# Nanobody variants against a Microcystis monooxygenase

The target is an antibiotic biosynthesis monooxygenase from Microcystis, or possibly one domain of it. The site combines a helical surface, bearing aromatic and acidic side chains, with a neighbouring strand that offers backbone hydrogen bonds.

Target sequence: MIYVMAAIKANDGQREELIEAFREILPFVRAKTGCLEYGLSIHLESGLEGQAAYDENVVTIVEKWVDLDALKAHINDPQYQDWFEQVWPLMADASMQILTAID

Starting nanobody sequence: QLQLVETGGGLVKPGGSLRLSCVVSGFPISFFSYAWVRQAPGKELEWVSTISSRTGTTYYEDSVRGRFTISTDNAKNTLYLQMSSLKPEDTAVYYCARRRGYDYSDVGEFGPWGQGTQVTVSS

Predicted starting complex, target first:
Amino acid sequence: MIYVMAAIKANDGQREELIEAFREILPFVRAKTGCLEYGLSIHLESGLEGQAAYDENVVTIVEKWVDLDALKAHINDPQYQDWFEQVWPLMADASMQILTAID
Amino acid sequence: QLQLVETGGGLVKPGGSLRLSCVVSGFPISFFSYAWVRQAPGKELEWVSTISSRTGTTYYEDSVRGRFTISTDNAKNTLYLQMSSLKPEDTAVYYCARRRGYDYSDVGEFGPWGQGTQVTVSS
Repeated sequence: MIYVMAAIKANDGQREELIEAFREILPFVRAKTGCLEYGLSIHLESGLEGQAAYDENVVTIVEKWVDLDALKAHINDPQYQDWFEQVWPLMADASMQILTAID
Repeated sequence: QLQLVETGGGLVKPGGSLRLSCVVSGFPISFFSYAWVRQAPGKELEWVSTISSRTGTTYYEDSVRGRFTISTDNAKNTLYLQMSSLKPEDTAVYYCARRRGYDYSDVGEFGPWGQGTQVTVSS
């Protein structure tokens, strides 16, 4: 079981355009072999103490894959990469954490 | 967060060669385009070269065309600038940066940036 947290910071004023671009690819990615979850999220100001810094421009993709091979096949998919080539100009910053389940 | 770290700067004689490296961490380099930008003492930032990591397409500022080569090694998540036939006017701090806008040469659209590495070309 592989979890991915991909934090994508939009350019100022372009968060909604970035969200719409990701919404267009969601059905395609969710249909891939080994994709268990692929969803969009944004930061929530919860009012709880100790919450990490809020950034209104960050869209986080929360993913679950059956194994690393499924994730690698997704990342290397030419259709996904072609879509990403259209979208990356909307992104100010990006980071990706890849986690393995240990429970 | 995407982080970029330049290395390979130094002192070199005119006509010499130098290879700059930019190690990218936090995200696969294959998804973005990257650039080298330089700043000579007392001057503004000057775009040098841009590459698409996915397609391998390259662009060069006219004064470096034929002397500098931009490349990537996606397996090492690393961007390179091979510089040859170096001239005193190439003396600058060299930065790597991610291309953010559609214009491959508009440094105002670039980011995030590395910390820079000094290149000095002198006798």

Numbering is sequential along each chain and follows no antibody scheme. All structures and binding effects are computed estimates, still to be tested by experiment.

Initially, binder Leu2 and Gly26 pair with the backbone of target Ala94 and Met96. The binder's first recognition loop, CDR1, supplies most of the nonpolar packing, while CDR2 and CDR3 add polar contacts. Each candidate carries substitutions made in the running best binder and is compared with it.

## Arginine 99 to valine, arginine 100 to glutamine

Here valine 99 and glutamine 100 are examined in CDR3. Predicted binding is greatly enhanced, and this candidate becomes the running best.

Arg99 lies against target Trp88, which valine only grazes. Gln100 keeps arginine's hydrogen bond to target Asn11, trades packing on Ala92 for Pro89, and bonds to the backbone of Pro89 and Met91. A shorter, neutral amide may fit this backbone better, although neither substitution is tested alone.

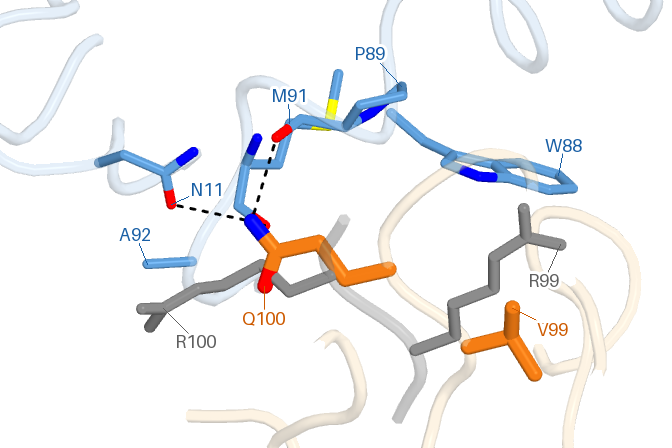
Arginine 99 to valine and arginine 100 to glutamine near target Asn11, Trp88 and Pro89, with old side chains gray, new ones orange and target residues blue. In every panel, a dashed line is a polar contact in that particular model; the text follows the consensus of the predictions, so the two can differ.

## Phenylalanine 31 to valine, glycine 101 to methionine

If valine 31 and methionine 101 are introduced, binding is predicted to be much poorer. In CDR1, Phe31 rests against target Ile75, Tyr80 and Phe84, while Gly101 in CDR3 skims target Trp88 and Pro89. The candidate cannot be placed reliably, so lost packing and added crowding are only possible causes.

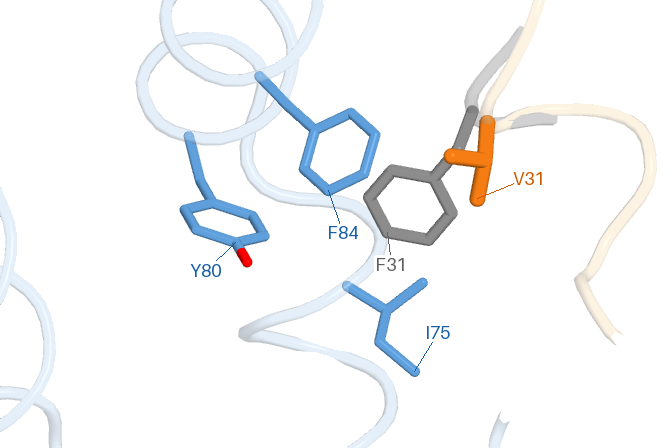
Phenylalanine 31 to valine, overlaid on the earlier pose beside target Ile75, Tyr80 and Phe84.

## Phenylalanine 27 to methionine, glutamine 100 to methionine

Swap in methionine at 27 and 100, and the nanobody ends up a far weaker predicted binder. Phe27 spans target Ile8, Phe84 and the strand from Ala94 to Met96. No dependable complex emerges, perhaps because methionine offers neither that flat ring nor the hydrogen-bonding amide of binder Gln100.

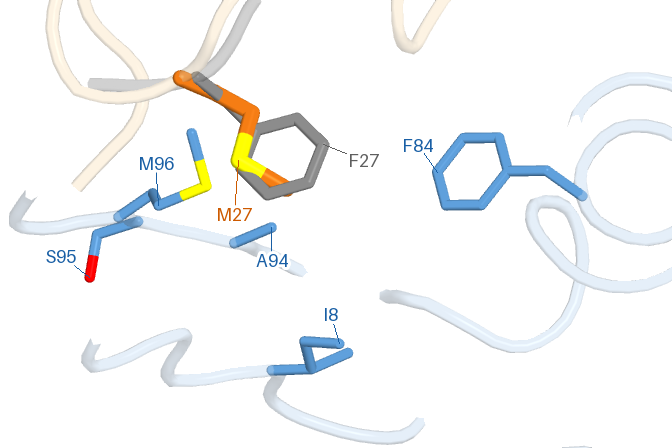
Phenylalanine 27 to methionine among target Ile8, Phe84 and Met96.

## Phenylalanine 31 to serine, glutamine 100 to arginine

Here serine 31 and arginine 100 are examined. Computed binding is sharply diminished, and the binder's placement is uncertain. The starting design accommodates Arg100, which points tentatively to serine, a small polar residue replacing a ring on the target's nonpolar patch.

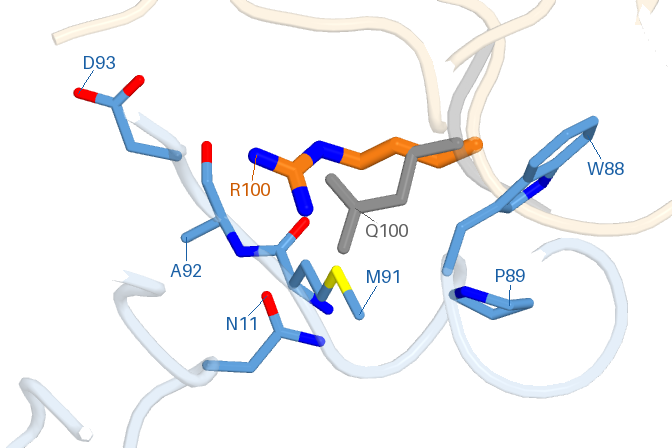
Glutamine 100 to arginine, overlaid on the earlier pose near target Asn11, Pro89 and Ala92.

## Phenylalanine 31 to proline

If phenylalanine 31 becomes proline, binding is expected to be far poorer. This substitution alone leaves no trustworthy bound arrangement. Proline probably cannot reach across target Ile75, Tyr80 and Phe84 as phenylalanine does, and it may also distort CDR1.

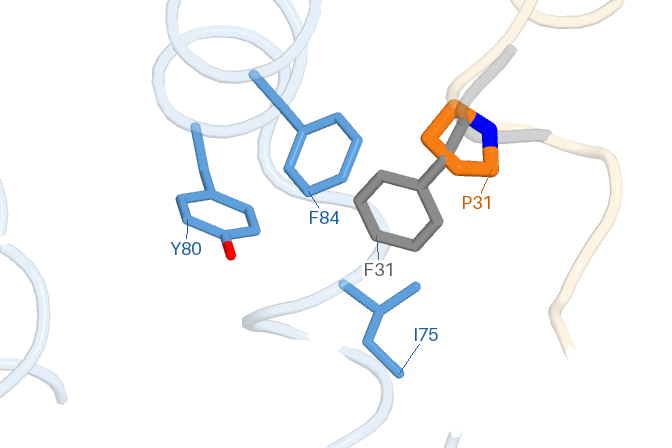
Phenylalanine 31 to proline, overlaid on the earlier pose beside target Ile75, Tyr80 and Phe84.

## Phenylalanine 32 to lysine

Swap in lysine at 32 and predicted binding ends up much weaker. Phe32 nestles among target Phe84, Trp88, Met91 and Ala94. Lysine's position is unresolved, but removing a ring and burying a charge among these hydrophobic neighbours is plausibly costly.

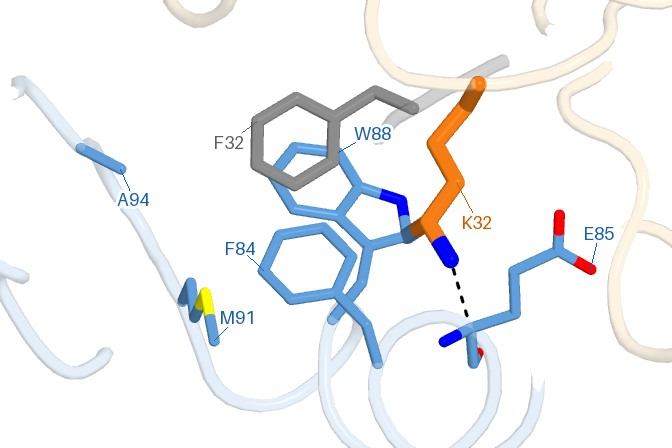
Phenylalanine 32 to lysine among target Phe84, Trp88, Met91 and Ala94.

## Serine 33 to proline, tyrosine 102 to lysine

Here proline 33 and lysine 102 are examined. Modelled binding is greatly enhanced, and both join Val99 and Gln100 in the running best.

Pro33 contacts target Trp88, as serine does. Lys102 gives up tyrosine's contacts with target Gln86 and Pro89 and finds no steady partner. Elsewhere, binder Tyr104 meets target Trp88 and binder Arg98 engages target Ala92, although binder Arg54 loses a salt bridge to target Glu85. Proline may stiffen CDR1 in a useful shape, but its contribution is not isolated.

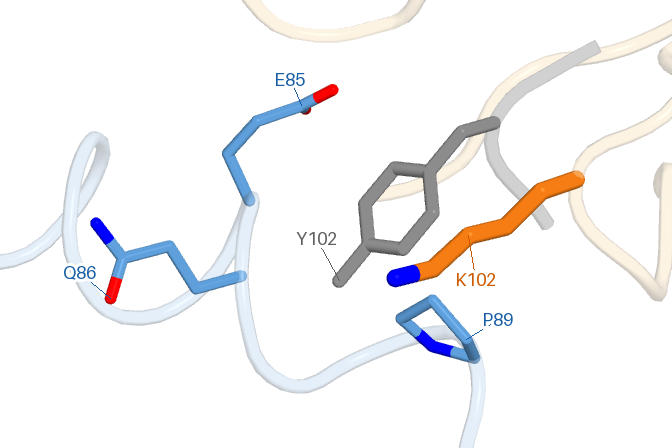
Tyrosine 102 to lysine near target Glu85, Gln86 and Pro89.

## Phenylalanine 31 to isoleucine, glutamine 100 to tyrosine

If isoleucine 31 and tyrosine 100 are introduced, binding is predicted to be much poorer, with no reliable placement. Isoleucine may cover the helical patch less fully than phenylalanine, and bulky tyrosine may be unable to reproduce glutamine's hydrogen bonds to target Asn11 and Met91.

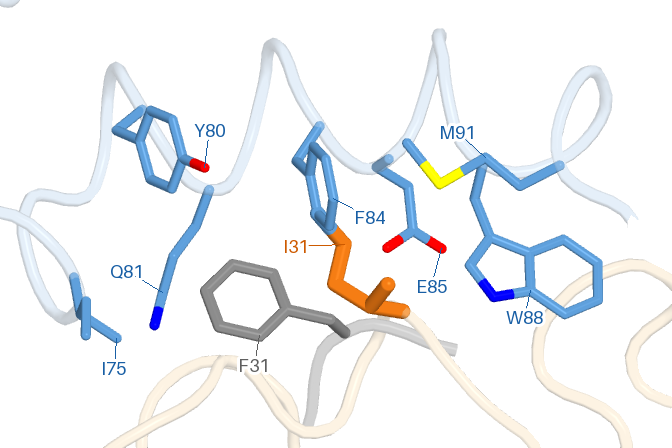
Phenylalanine 31 to isoleucine near target Ile75, Tyr80 and Phe84.

## Phenylalanine 32 to tryptophan, glycine 111 to valine

Swap in tryptophan 32 and valine 111, and the modelled binder ends up far weaker. Trp32 keeps phenylalanine's partners, while Val111 loses glycine's faint touch on target Ala92. Binder Arg54 and Arg98 stop packing against target Glu85 and Ala92, respectively. These modest shifts do not readily explain so large a decline.

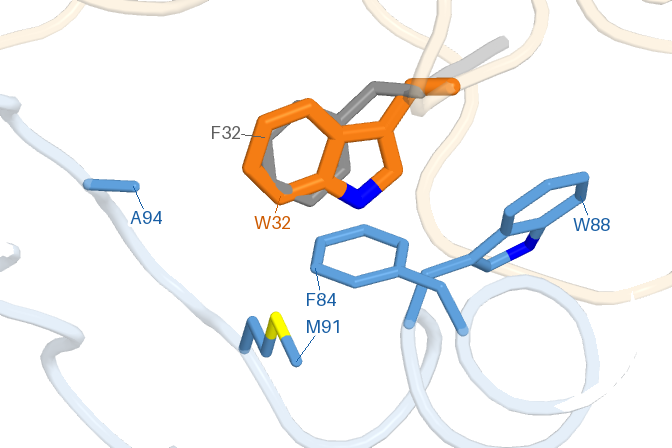
Phenylalanine 32 to tryptophan among target Phe84, Trp88, Met91 and Ala94.

## Phenylalanine 32 to histidine, valine 99 to phenylalanine

Here histidine 32 and phenylalanine 99 are examined. Predicted binding is severely diminished, and the complex is poorly defined. Histidine may be too polar for the hydrophobic pocket that Phe32 fills, while a ring at 99 could crowd target Trp88, which valine merely brushes.

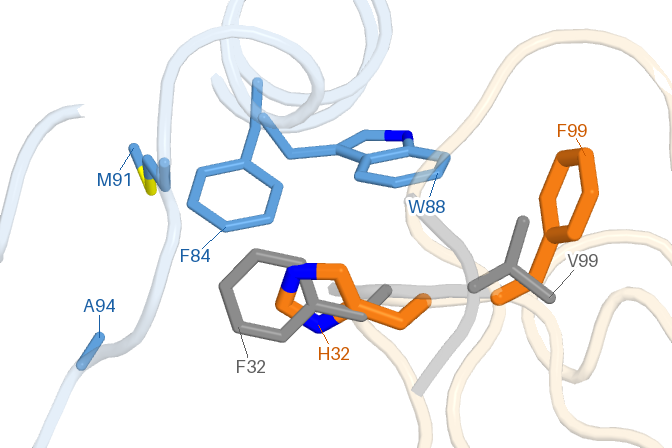
Phenylalanine 32 to histidine and valine 99 to phenylalanine near target Phe84, Trp88 and Met91.

## Phenylalanine 31 to methionine, tyrosine 104 to arginine

If methionine 31 and arginine 104 are introduced, binding is expected to be poorer. Met31 still touches target Tyr80 and Phe84 but misses Ile75, and Arg104 loses tyrosine's packing against target Trp88. Flexible, nonpolar methionine may partly imitate the ring, though either substitution could account for the decline.

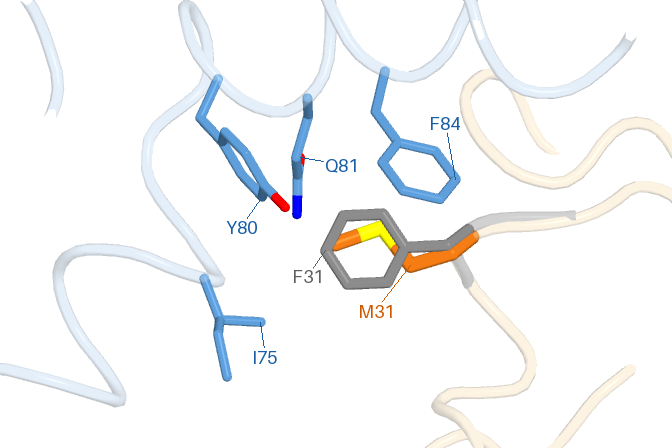
Phenylalanine 31 to methionine beside target Ile75, Tyr80 and Phe84.

## Glycine 101 to threonine

Swap in threonine at 101 and the nanobody ends up a stronger predicted binder, becoming the running best. Like glycine, threonine hardly contacts target Trp88. However, binder Lys102 now forms a salt bridge with target Glu85 and lies against Trp88. The benefit may be indirect, with threonine restricting the loop so that its neighbour faces the target.

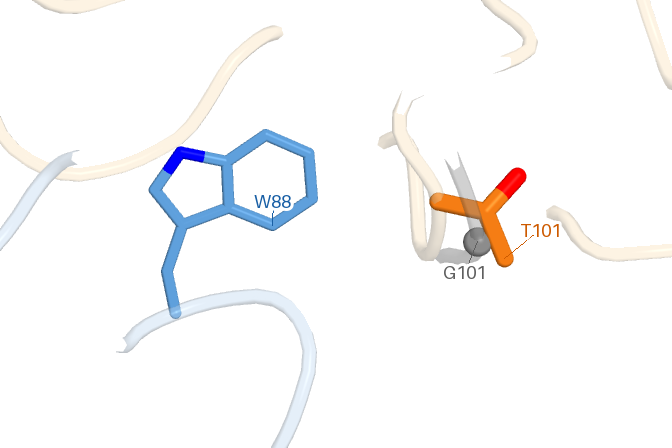
Glycine 101 to threonine near target Trp88.

## Phenylalanine 31 to isoleucine, phenylalanine 32 to isoleucine

Here isoleucine is examined at both 31 and 32. Computed binding is greatly diminished. Ile31 retains target Gln81 and Phe84 but loses Ile75 and Tyr80, while Ile32 keeps only target Trp88. Hydrophobic character without the rings' reach appears insufficient.

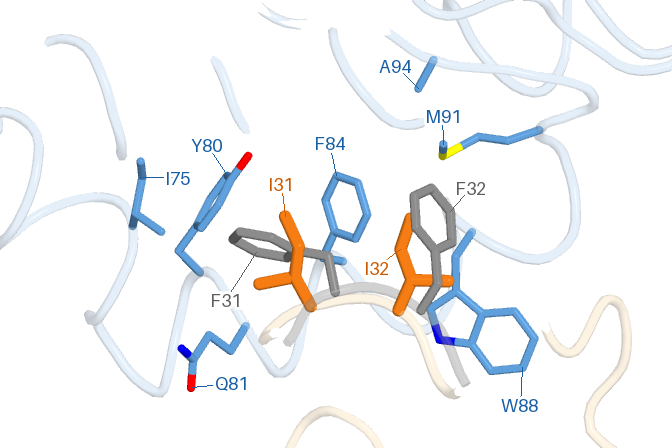
Phenylalanines 31 and 32 to isoleucine near target Tyr80, Phe84 and Trp88.

## Phenylalanine 27 to isoleucine, serine 53 to tyrosine

If isoleucine 27 and tyrosine 53 are introduced, binding is predicted to be far poorer. The broad packing of Phe27 shrinks to target Ala94 alone. In CDR2, Tyr53 loses serine's hydrogen bond to target Glu85, and binder Arg54 shifts its salt bridge from target Asp82 to Glu85. Both substitutions may contribute.

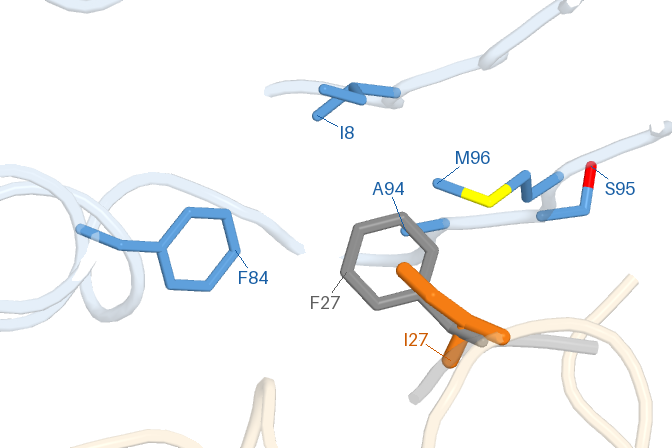
Phenylalanine 27 to isoleucine among target Ile8, Phe84, Ala94 and Met96.

## Proline 28 to serine, proline 33 to alanine

Swap in serine 28 and alanine 33, and modelled binding ends up much weaker. The prolines rest on target Met96 and Trp88, respectively. Replacing them yields no convincing complex, possibly because CDR1 loses both packing and rigidity.

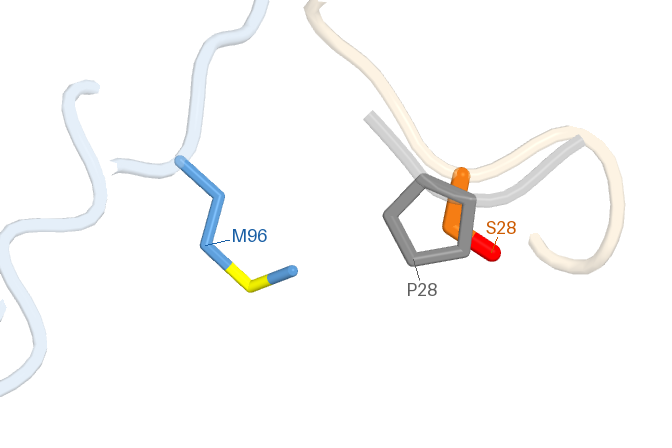
Proline 28 to serine, overlaid on the earlier pose beside target Met96.

## Phenylalanine 27 to valine, phenylalanine 32 to valine

Here valine is examined at both 27 and 32. Predicted binding is steeply diminished, and the bound geometry is unclear. Both rings contact target Phe84 and Ala94, bridging helix and strand, and valine is probably too short to do so.

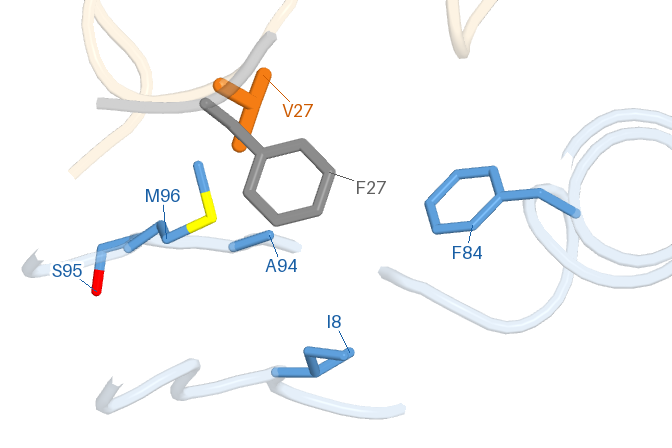
Phenylalanine 27 to valine among target Ile8, Phe84, Ala94 and Met96.

## The final design and what the predictions favor

The best design overall combines serine 33 to proline, arginine 99 to valine, arginine 100 to glutamine, glycine 101 to threonine and tyrosine 102 to lysine. Its interface is confidently modelled, and its predicted binding far exceeds that of the start.

Final sequence: QLQLVETGGGLVKPGGSLRLSCVVSGFPISFFPYAWVRQAPGKELEWVSTISSRTGTTYYEDSVRGRFTISTDNAKNTLYLQMSSLKPEDTAVYYCARVQTKDYSDVGEFGPWGQGTQVTVSS

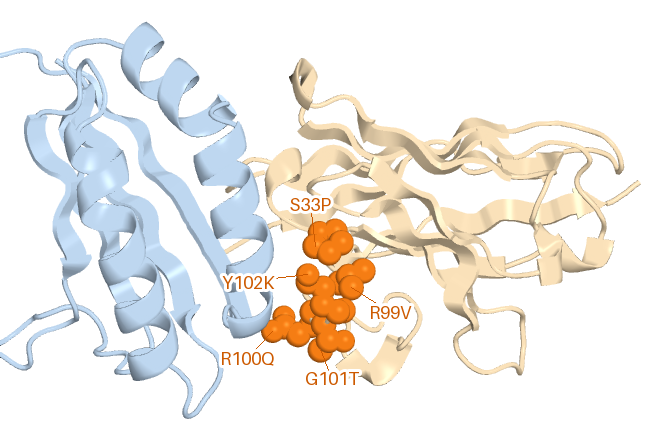
The final complex, with the target pale blue, the binder pale orange and side chains differing from the start as orange spheres.

The predictions favor phenylalanine at binder positions 27, 31 and 32, surrounding target Phe84, with prolines at 28 and 33 against target Met96 and Trp88. Binder Tyr104 adds aromatic packing on that tryptophan.

Around this core, the favored design matches polar groups. Binder Leu2, Gly26 and Arg98 bond to the target backbone, and the amide-bearing Gln100 reaches target Asn11 and Met91. A small hydroxyl at binder 53 and positive charges at 54 and 102 complement the acidic patch of target Asp82 and Glu85, with threonine preferred to glycine at binder 101.

Above all, the predictions advise against replacing the CDR1 phenylalanines, whether with aliphatic, polar, charged or larger aromatic residues. Every such candidate fares worse, although only proline at 31 and lysine at 32 are tested alone.